# An antibody Fv against the TrpR-like protein YerC/YecD

The target, YerC/YecD from the Terrabacteria group: MEVGSKLRDPLIDRLFEDILLLESKEECYRFFADLCTVGEIKALAQRLEVARMLYDNKTYAAIGERTGASTATISRVKRFLEYGAGGYSLILTREQTRKKKTTDAVEGKRTREENAGGD

The starting Fv, with heavy (H:) and light (L:) chains each numbered sequentially: VH: QVQLVQSGGGVVQPRRSLRLSCAASGFTLSGYAMHWVRQAPGKGLEWVAVINGYAGLTYYADSVKGRFTVSRDNSKNTLYLQMNSLRAEDTSVYYCARVSLEDDDDDDVGELFDTWGQGTLVTVSS VL: QPVLTQPPSASGSPGQRVTISCSGSSSNIGSELVNWYQQLPGTAPKLLIYSDNKRPSGVPDRFSGSKSGTSASLAISGLQSEDEAVYYCAADDDSGLFYYVFGGGTKLTVL

Co-folded model of the target and the binder:
């Protein structure tokens, strides 16, 4: 039984179809600000940054300091990065591909603000 | 109905190669992290290698890194362990195992090595 | 590399309660979930306990797990002759991705 199978539902399918209609970061801000609480959005952002730092081989201590995530949260994100439905790996791999294309086009100093704790 | 059936073991001389197979049925292999775990005669379990589900990334124990390669053939729903430069200390029963996360939405969602193959003996001796 | 430490053997009489300890560190048991596996003679391991203290379907409730600090324990009550097996604790380790560690195993003998 795959992890994603418990999420299969017509309402959830419709949600994801509607998310795919978003065309910019600004549209994501508007949609998710209406749909979610600020706390919910912050929790999602925290888990994604935890996954990103784990993917970059950062320690639990460094991740906790950077993100404010508890050890329990970091451990849970790690389990999903390792054994989940591949959603973290999908996005993180695509981020790296996008970043490489931008770096190759600029051929110069690029920002360091995307990295945490000396990444 | 979920099942892993292993094959490809045997007796082999040192520095030779062997490929183990692990055929999956009842689930799609590429959706799961798949591990190889070995057990030397009279000894405990030792993790060997993994291929993660969707991304196909591979990781290896230091004892086998550079000598063993895990791969999969999604069209045959089969996992492989290619073992090169075999040594006497590689003599073990080799298990393939599937890992899933429990179907639960609490914060303690844990990993489960929930399906194991029957094991394949590899003996490396002259 | 830290290895989870188990006693090499344990024993009990039918109907009694036995416990098997598993000692680790803050990098594994202290920060991660603990699983227990049962290996009957000549067979593949079988998941017995997951997420410290949960039982998969089909595992009797006389098997229970617990964790405190960097140590975990498997308890078997109402001991039966078919419980004679090797028991392994295991956990993820915070040293890296897919860094899964097993205990050395405890051979349980039913007297």
């Amino acid at each position: 039984m795959e992890v994603g199978s418990k999420l299969r539902d017509p309402l959830i399918d419709r949600l994801f179809e509607d998310i795919l209609l978003l065309e910019s970061k600004e549209e994501c801000y508007r949609f998710f600000a209406d749909l979610c609480t600020v706390g919910e959005i912050k929790a999602l952002a925290q888990r994604l940054e935890v996954a990103r730092m784990l993917y970059d081989n950062k320690t639990y201590a460094a991740i906790g300091e950077r993100t404010g995530a508890s050890t329990a949260t970091i451990s849970r994100v790690k389990r999903f990065l390792e054994y989940g439905a591949g959603g973290y790996s999908l996005i993180l791999t695509r981020e790296q591909t996008r970043k490489k294309k931008t770096t190759d086009a600029v051929e110069g100093k690029r920002t360091r603000e995307e990295n945490a704790g000396g990444d | 109905q979920v099942q892993l059936v292993q094959s490809g073991g045997g007796v082999v001389q040192p520095r030779r190669s062997l490929r183990l197979s692990c055929a999956a049925s009842g689930f799609t292999l590429s959706g799961y992290a798949m591990h190889w775990v070995r057990q030397a005669p009279g000894k405990g379990l030792e993790w060997v290698a993994v291929i993660n589900g969707y991304a196909g990334l591979t990781y290896y124990a230091d004892s086998v890194k550079g000598r063993f390669t895990v791969s999969r053939d999604n069209s045959k729903n089969t996992l492989y362990l290619q073992m090169n430069s075999l040594r006497a200390e590689d003599t073990s029963v080799y298990y393939c195992a599937r890992v899933s996360l429990e179907d639960d939405d609490d914060d303690d969602v844990g990993e489960l090595f929930d399906t194991w193959g029957q094991g394949t003996l590899v003996t490396v001796s002259s | 590399q830290p290895v989870l430490t188990q006693p090499p053997s344990a024993s009990g009489s039918p109907g009694q309660r036995v416990t098997i300890s598993c000692s680790g560190s803050s990098s594994n048991i202290g920060s991660e979930l603990v699983n227990w596996y049962q290996q009957l003679p000549g067979t593949a391991p079988k998941l017995l306990i997951y997420s410290d203290n949960k039982r998969p379907s089909g595992v009797p409730d006389r098997f229970s797990g617990s964790k405190s600090g960097t140590s975990a324990s498997l308890a078997i009550s109402g001991l039966q002759s078919e419980d004679e097996a090797v028991y392994y604790c295991a956990a993820d380790d915070d040293s890296g991705l897919f860094y899964y560690v097993f205990g050395g195993g405890t051979k349980l003998t039913v007297l």

All structures and effects on binding described here are computed predictions rather than measurements.

## CDR-H3, CDR-L1 and their neighbours

The first variant, H:p.Asp104Asn, alters a CDR-H3 residue that makes a backbone hydrogen bond with target Lys6. Predicted binding is about level with the start, which remains the parent sequence. The asparagine has no lasting contact, so neither that bond nor the charge seems to matter much.

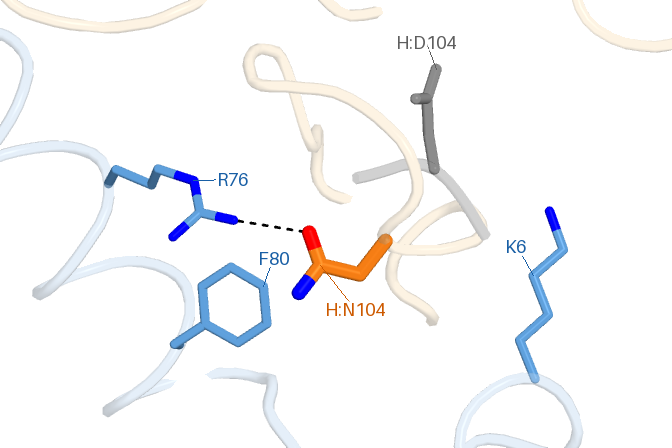
H:p.Asp104Asn, with the old side chain gray, the new one orange, and target Lys6, Arg76 and Phe80 blue. Dashes in these pictures mark polar contacts in a single prediction; a bond that most other predictions lack is treated as absent in the text.

The next variant combines H:p.Tyr54Arg, H:p.Asp107Ser and H:p.Glu111Gln. In CDR-H2, H:Tyr54 rests on target Gly86; in CDR-H3, H:Asp107 grazes target Arg76 and Arg79, and H:Glu111 lies against target Arg79 and Tyr83. Carrying these, the binder is predicted to attach far less firmly. It cannot be placed reliably on the target. A shift toward positive charge may suit the arginine-bearing surface poorly, but no change is isolated.

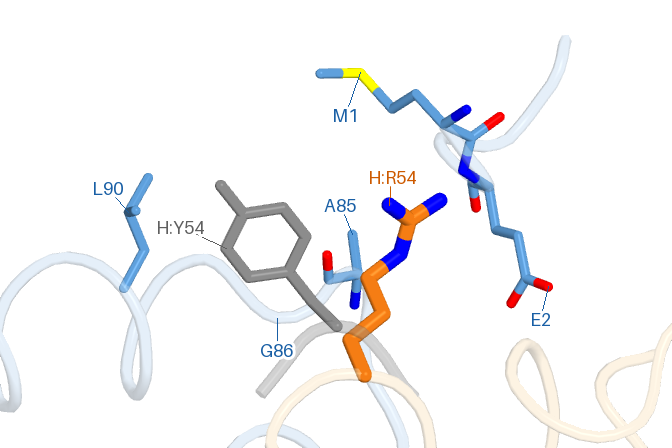
H:p.Tyr54Arg with target Met1, Glu2, Ala85 and Gly86.

H:p.Leu101Gln replaces a CDR-H3 leucine lying against target Phe80 and Tyr83. The modelled interaction is strongly disfavoured. No dependable pose emerges, though a polar amide is plausibly a poor substitute for hydrocarbon beside those rings.

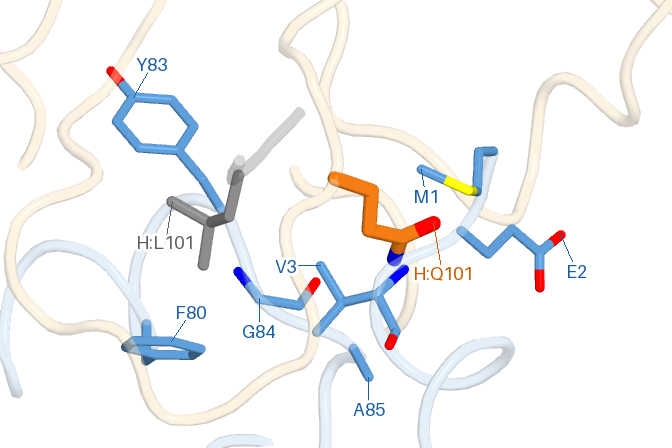
H:p.Leu101Gln laid onto the parent pose, with target Met1, Phe80 and Tyr83.

In CDR-L1, L:p.Ser31Gly removes the side chain from a residue with a backbone hydrogen bond to target Ser75. The computed effect on binding is essentially null, and the serine stays. Glycine only brushes target Thr71 and Ser75, suggesting that the bond contributes little.

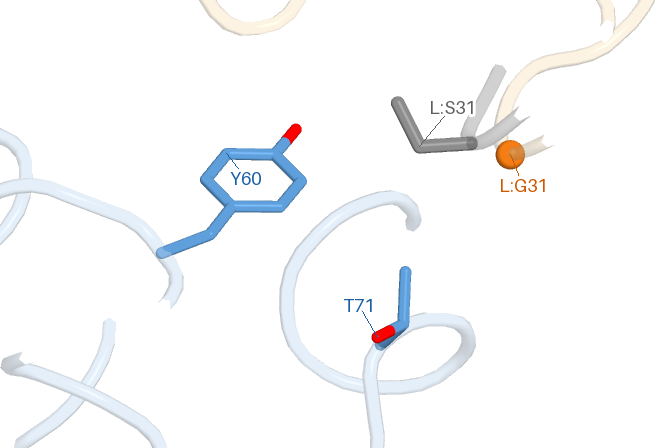
L:p.Ser31Gly with target Tyr60 and Thr71.

H:p.Leu101Trp, H:p.Asp107Tyr and L:p.Leu97Val come together. H:Leu101 sits on target Phe80 and Tyr83, H:Asp107 skims target Arg76 and Arg79, and L:Leu97 in CDR-L3 leans on target Lys78 and Leu81. Predicted binding is down on the parent sequence. The pose is too uncertain to distinguish crowding in CDR-H3 from lost packing in CDR-L3.

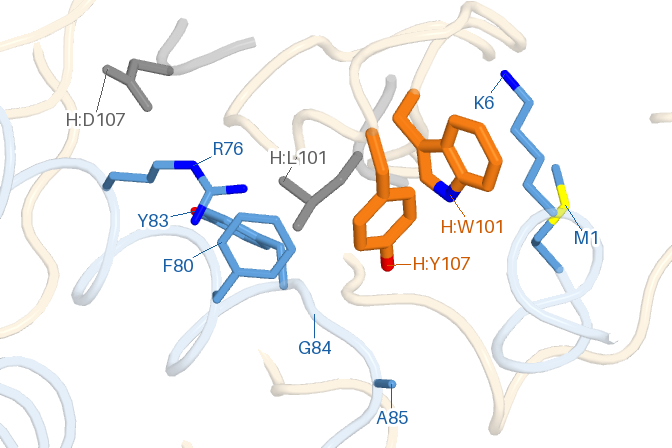
H:p.Leu101Trp and H:p.Asp107Tyr with target Lys6, Arg76, Phe80 and Tyr83.

L:p.Ser31Asn returns to the CDR-L1 serine and its backbone bond with target Ser75. With asparagine, the binder is expected to hold more firmly, and this becomes the parent sequence. The bond persists, while H:Asp105 gains a salt bridge to target Lys6. The benefit may be indirect, since the local contacts do not explain it.

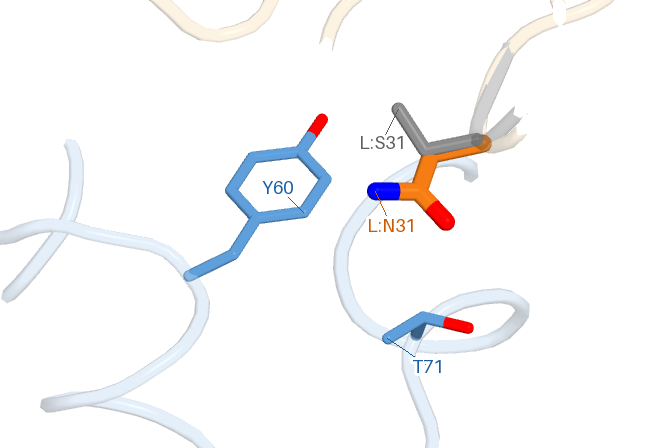
L:p.Ser31Asn with target Tyr60 and Thr71.

## CDR-H1 and CDR-H2

H:p.Asn52Trp puts an indole where a CDR-H2 asparagine lightly touches target Glu82 and Ser89. Under this variant, the predicted interaction is heavily disfavoured. There is no trustworthy pose to inspect; perhaps the ring cannot be accommodated with the surrounding binder residues as they stand.

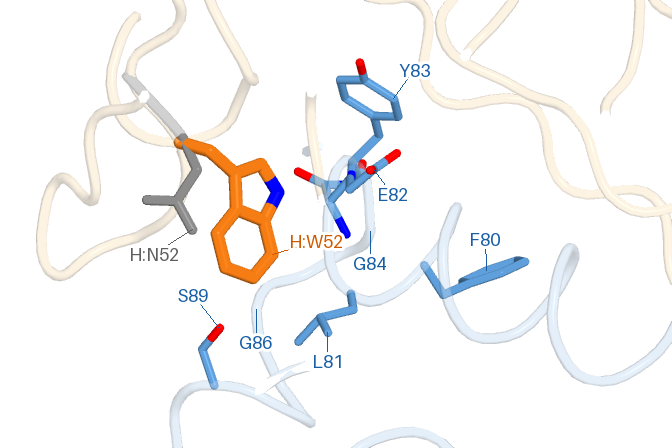
H:p.Asn52Trp laid onto the parent pose, with target Leu81, Glu82 and Ser89.

H:p.Phe27Trp, H:p.Gly31Arg and H:p.Ala33Pro all fall in CDR-H1. H:Phe27 has no stable target contact, H:Gly31 shares a main-chain hydrogen bond with target Met1, and H:Ala33 abuts target Tyr83. Their computed effect on binding is very unfavourable. The complex is poorly defined and no single change can be blamed, although proline or the added bulk could distort the loop.

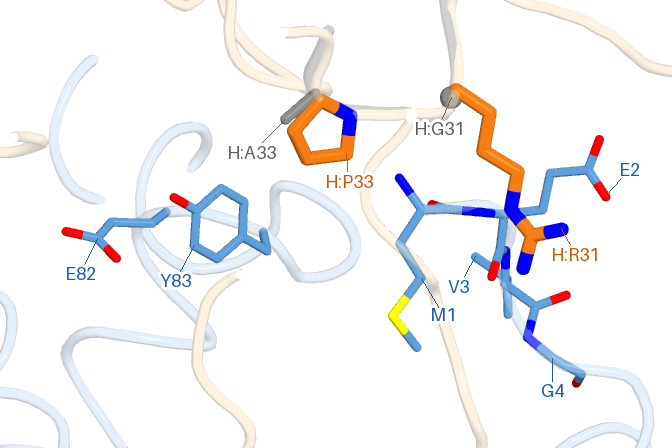
H:p.Gly31Arg and H:p.Ala33Pro laid onto the parent pose, with target Met1, Glu2 and Tyr83.

H:p.Gly31Thr changes only the glycine bonded to the backbone of target Met1. Predicted binding goes up, and the change joins the parent sequence. Threonine keeps the bond and adds packing against target Glu2. A small branched side chain probably supplies surface that glycine lacks, and may also steady the loop.

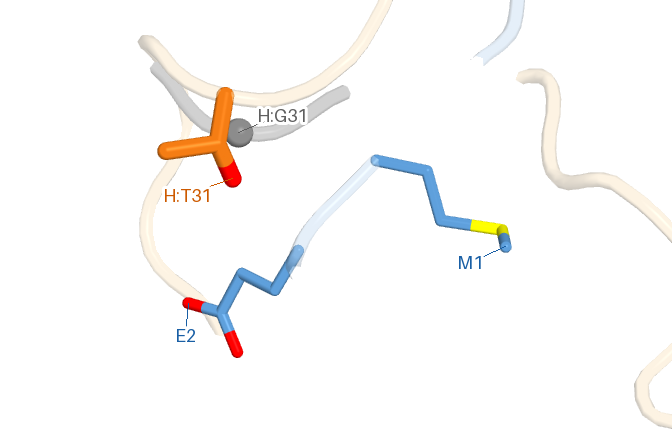
H:p.Gly31Thr with target Met1 and Glu2.

H:p.Asn52Trp now appears alongside H:p.Leu57Lys and H:p.Glu111Val. Beforehand, H:Asn52 grazes target Glu82 and Ser89, H:Leu57 rests on target Tyr55, and H:Glu111 on target Tyr83. This binder is predicted to attach more firmly, and all three changes enter the parent sequence.

The tryptophan lies across target Tyr55, Leu81 and Glu82. The lysine still leans on target Tyr55 and hydrogen-bonds to its backbone, while the valine meets target Arg79 and Tyr83. Elsewhere, H:Tyr59 engages target Asn57 and H:Asp108 pairs with target Arg79. Against that, H:Tyr54 stops packing against target Met1, and the salt bridges from H:Asp105 to target Lys6 and L:Asp92 to target Lys78 disappear. Since tryptophan alone was so costly, it apparently needs one or both partners, perhaps to let the interface settle differently.

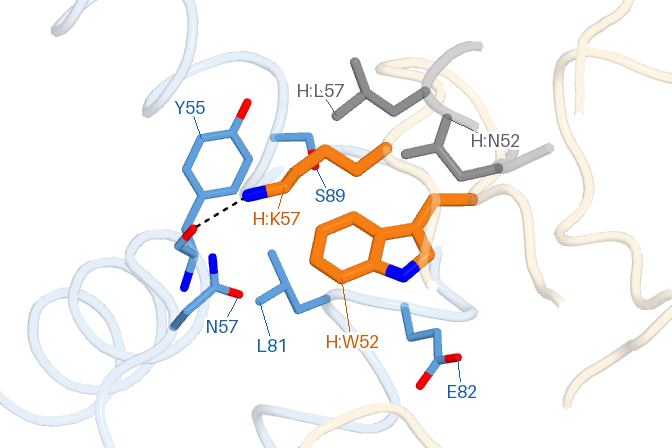
H:p.Asn52Trp and H:p.Leu57Lys with target Tyr55, Asn57, Leu81 and Glu82.

## CDR-L3, CDR-H2 and adjoining loops

L:p.Asp94Thr replaces a CDR-L3 aspartate that touches and hydrogen-bonds to target Tyr60 and forms a salt bridge with target Lys78. The modelled interaction is essentially unaffected, so the aspartate stays. Threonine retains only the packing. Target Lys78 also loses L:Glu32 but pairs with L:Asp92, so neighbouring acids may cover for one another.

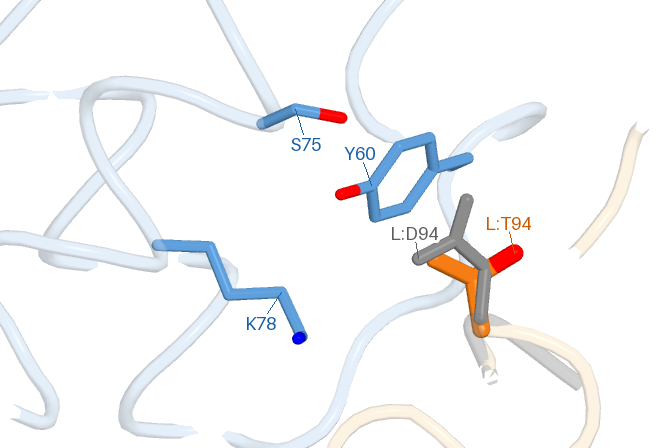
L:p.Asp94Thr with target Tyr60, Ser75 and Lys78.

L:p.Phe98Gln exchanges a CDR-L3 ring that now sits among target Leu54, Lys78 and Leu81. The predicted effect on binding is unfavourable. Glutamine finds no lasting partner and L:Leu97 leaves target Leu54, although L:Tyr99 picks up target Glu82. The leucines and the lysine's aliphatic stem probably call for a nonpolar side chain.

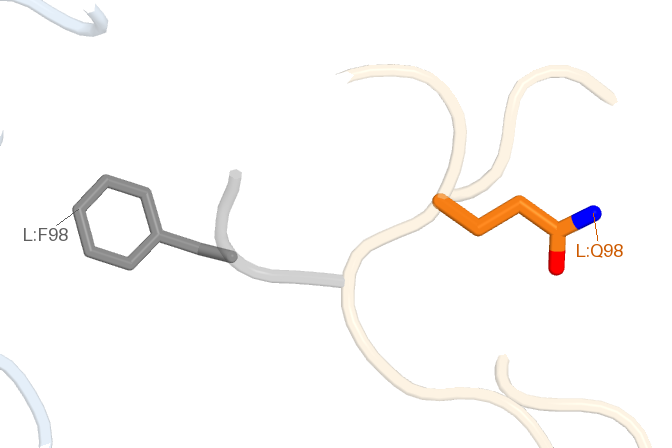
L:p.Phe98Gln, with the old binder laid onto the new pose and no target residue near enough to draw.

H:p.Tyr59Gly removes the CDR-H2 side chain that lies on target Asn57 and hydrogen-bonds to it. Computed binding falls far below that of the parent sequence. Glycine makes no persistent contact, and across the interface L:Leu97 loses its packing with target Tyr60 and its backbone bond to target Lys78. The tyrosine may help orient the Fv, or glycine may loosen its strand.

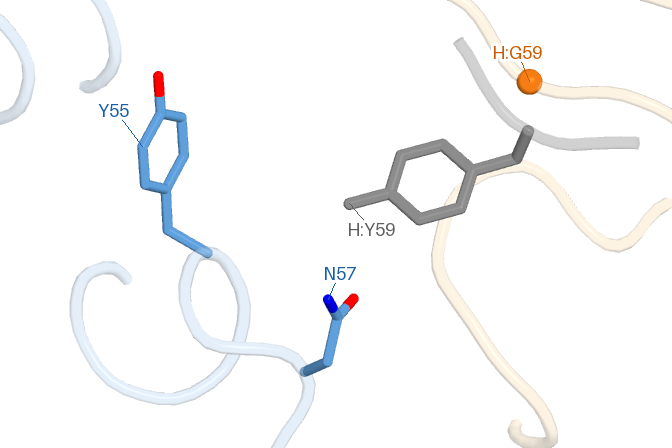
H:p.Tyr59Gly with target Tyr55 and Asn57.

Another variant joins H:p.Gly53Pro, H:p.Ala55Asp and L:p.Gly96Arg. In CDR-H2, H:Gly53 and H:Ala55 just reach target Glu82 and Ser89 respectively, while L:Gly96 has no regular partner. The binder is expected to attach about as firmly as before, and the parent sequence stands. The aspartate hydrogen-bonds to target Ser89, the proline brushes target Met1, Glu82 and Gly84, and the arginine stays unengaged.

Meanwhile, H:Lys57 loses its bond to target Tyr55 and H:Tyr59 leaves target Asn57. Gains and losses may cancel, which also suggests that the cost of H:p.Tyr59Gly goes beyond losing target Asn57.

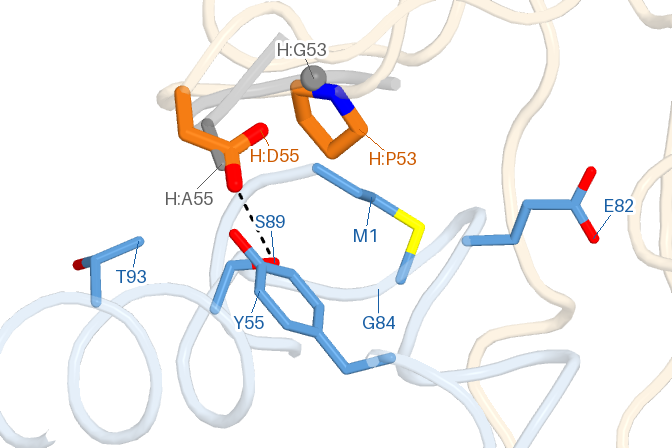
H:p.Ala55Asp and H:p.Gly53Pro with target Met1, Glu82, Gly84 and Ser89.

H:p.Tyr32Leu, H:p.Gly53Asn and L:p.Phe98Trp follow. H:Tyr32 in CDR-H1 rests on target Met1, H:Gly53 skims target Glu82, and L:Phe98 contacts target Leu54, Lys78 and Leu81. With these changes, the predicted interaction is disfavoured. The tryptophan keeps the old ring's partners, adds target Glu82 and hydrogen-bonds to target Asn57, and the asparagine bonds to the backbone of target Gly84. However, H:Leu32 loses target Met1, H:Tyr59 no longer lies against target Asn57, and H:Asp103 loses its salt bridge to target Lys6. Such losses may outweigh the gains, but the changes cannot be separated.

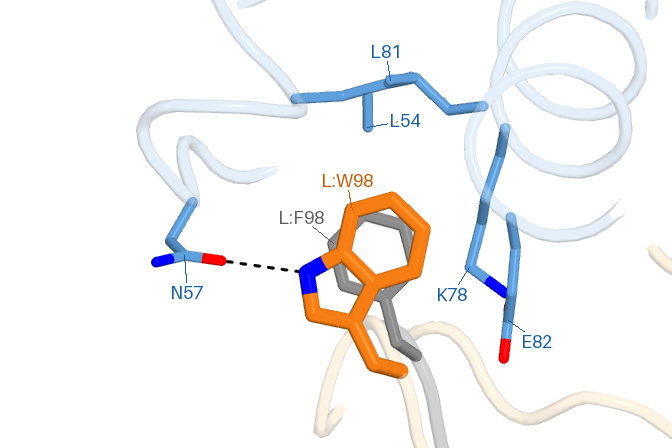
L:p.Phe98Trp with target Leu54, Asn57, Lys78, Leu81 and Glu82.

L:p.Phe98Tyr adds just a hydroxyl to the ring beside target Leu54, Lys78 and Leu81. Its computed effect on binding is unfavourable. Like glutamine, tyrosine has no stable hold on the target, and L:Leu97 slips off target Leu54 and Asn57. Aromatic character alone seems insufficient, probably because this patch accommodates a polar group poorly.

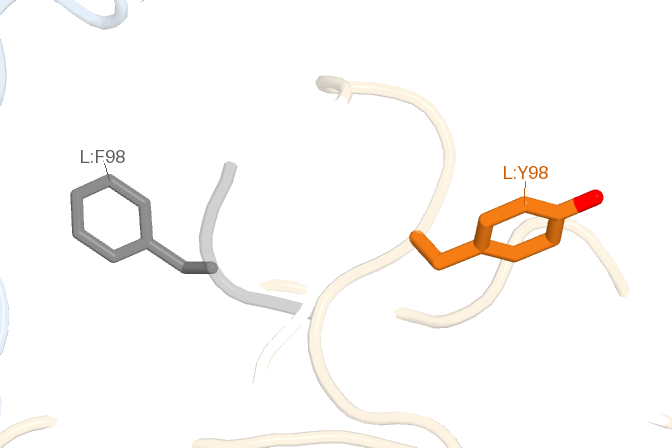
L:p.Phe98Tyr, with the old binder laid onto the new pose and no target residue within drawing range.

H:p.Tyr59Leu, H:p.Leu101Trp and L:p.Asp92Asn are combined next. H:Tyr59 engages target Asn57, H:Leu101 lies against target Met1, Phe80 and Tyr83, and L:Asp92 sits near the like charge of target Glu82. Predicted binding is sharply down on the parent sequence. H:Leu59 scarcely reaches target Asn57. H:Trp101 gives up target Phe80 for Gly84 and Ala85, bonding to the target backbone at Tyr83 and Gly84, and L:Asn92 only grazes target Glu82 and Tyr83. Losing the tyrosine or the leucine could explain this, as earlier variants suggest, and any benefit from removing the charge repulsion would be hidden.

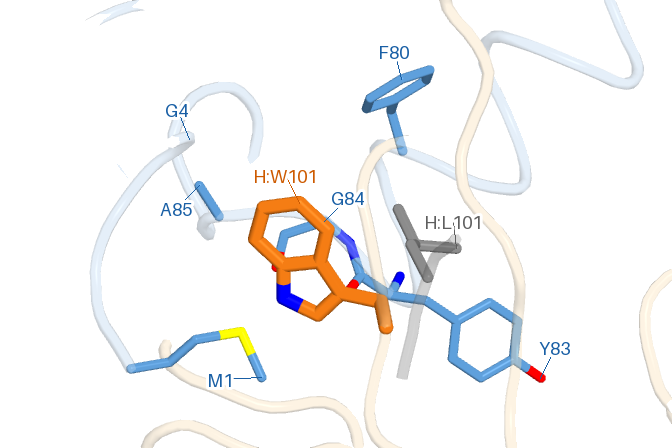
H:p.Leu101Trp with target Met1, Phe80, Tyr83, Gly84 and Ala85.

## The whole interface

The best design carries L:p.Ser31Asn, H:p.Gly31Thr, H:p.Asn52Trp, H:p.Leu57Lys and H:p.Glu111Val. Its predicted binding is far better than that of the start, with moderate confidence in the modelled interface.

Its sequence: VH: QVQLVQSGGGVVQPRRSLRLSCAASGFTLSTYAMHWVRQAPGKGLEWVAVIWGYAGKTYYADSVKGRFTVSRDNSKNTLYLQMNSLRAEDTSVYYCARVSLEDDDDDDVGVLFDTWGQGTLVTVSS VL: QPVLTQPPSASGSPGQRVTISCSGSSSNIGNELVNWYQQLPGTAPKLLIYSDNKRPSGVPDRFSGSKSGTSASLAISGLQSEDEAVYYCAADDDSGLFYYVFGGGTKLTVL

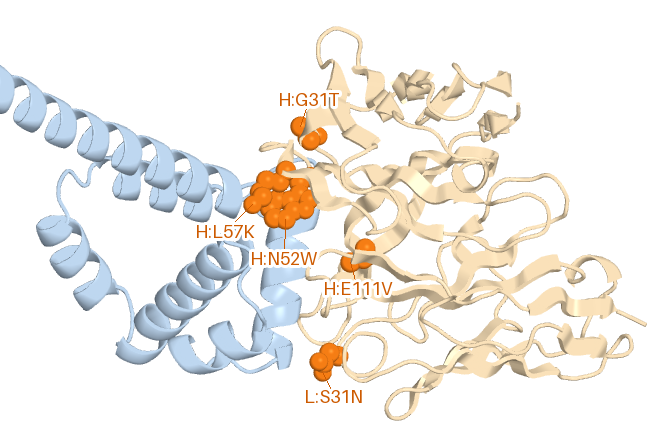
The final complex, with the target pale blue, the binder pale orange and side chains that differ from the start as orange spheres.

The predictions favour a largely nonpolar centre. H:Ala33, H:Val99, H:Leu101 and H:Val111 surround target Tyr83, H:His35 hydrogen-bonds to it, and H:Leu101 and H:Val109 cover target Phe80. Target Leu54 and Leu81 suit the plain ring of L:Phe98, with L:Leu97 alongside. H:Trp52 extends this packing to target Tyr55, but is favoured only in the variant that also brings H:Lys57 and H:Val111.

Around that centre they favour H:Tyr59, the small polar side chains of H:Thr31 and L:Asn31, and acids facing the target's basic residues: H:Asp103 at target Lys6, H:Asp108 at target Arg79, and L:Glu32 at target Lys78 and Arg79. H:Asp104 and L:Asp94 can each lose their charge with little effect. The predictions argue against polar replacements for H:Leu101 or L:Phe98, against shrinking H:Tyr59 and, on evidence from combined changes only, against enlarging H:Leu101 to tryptophan.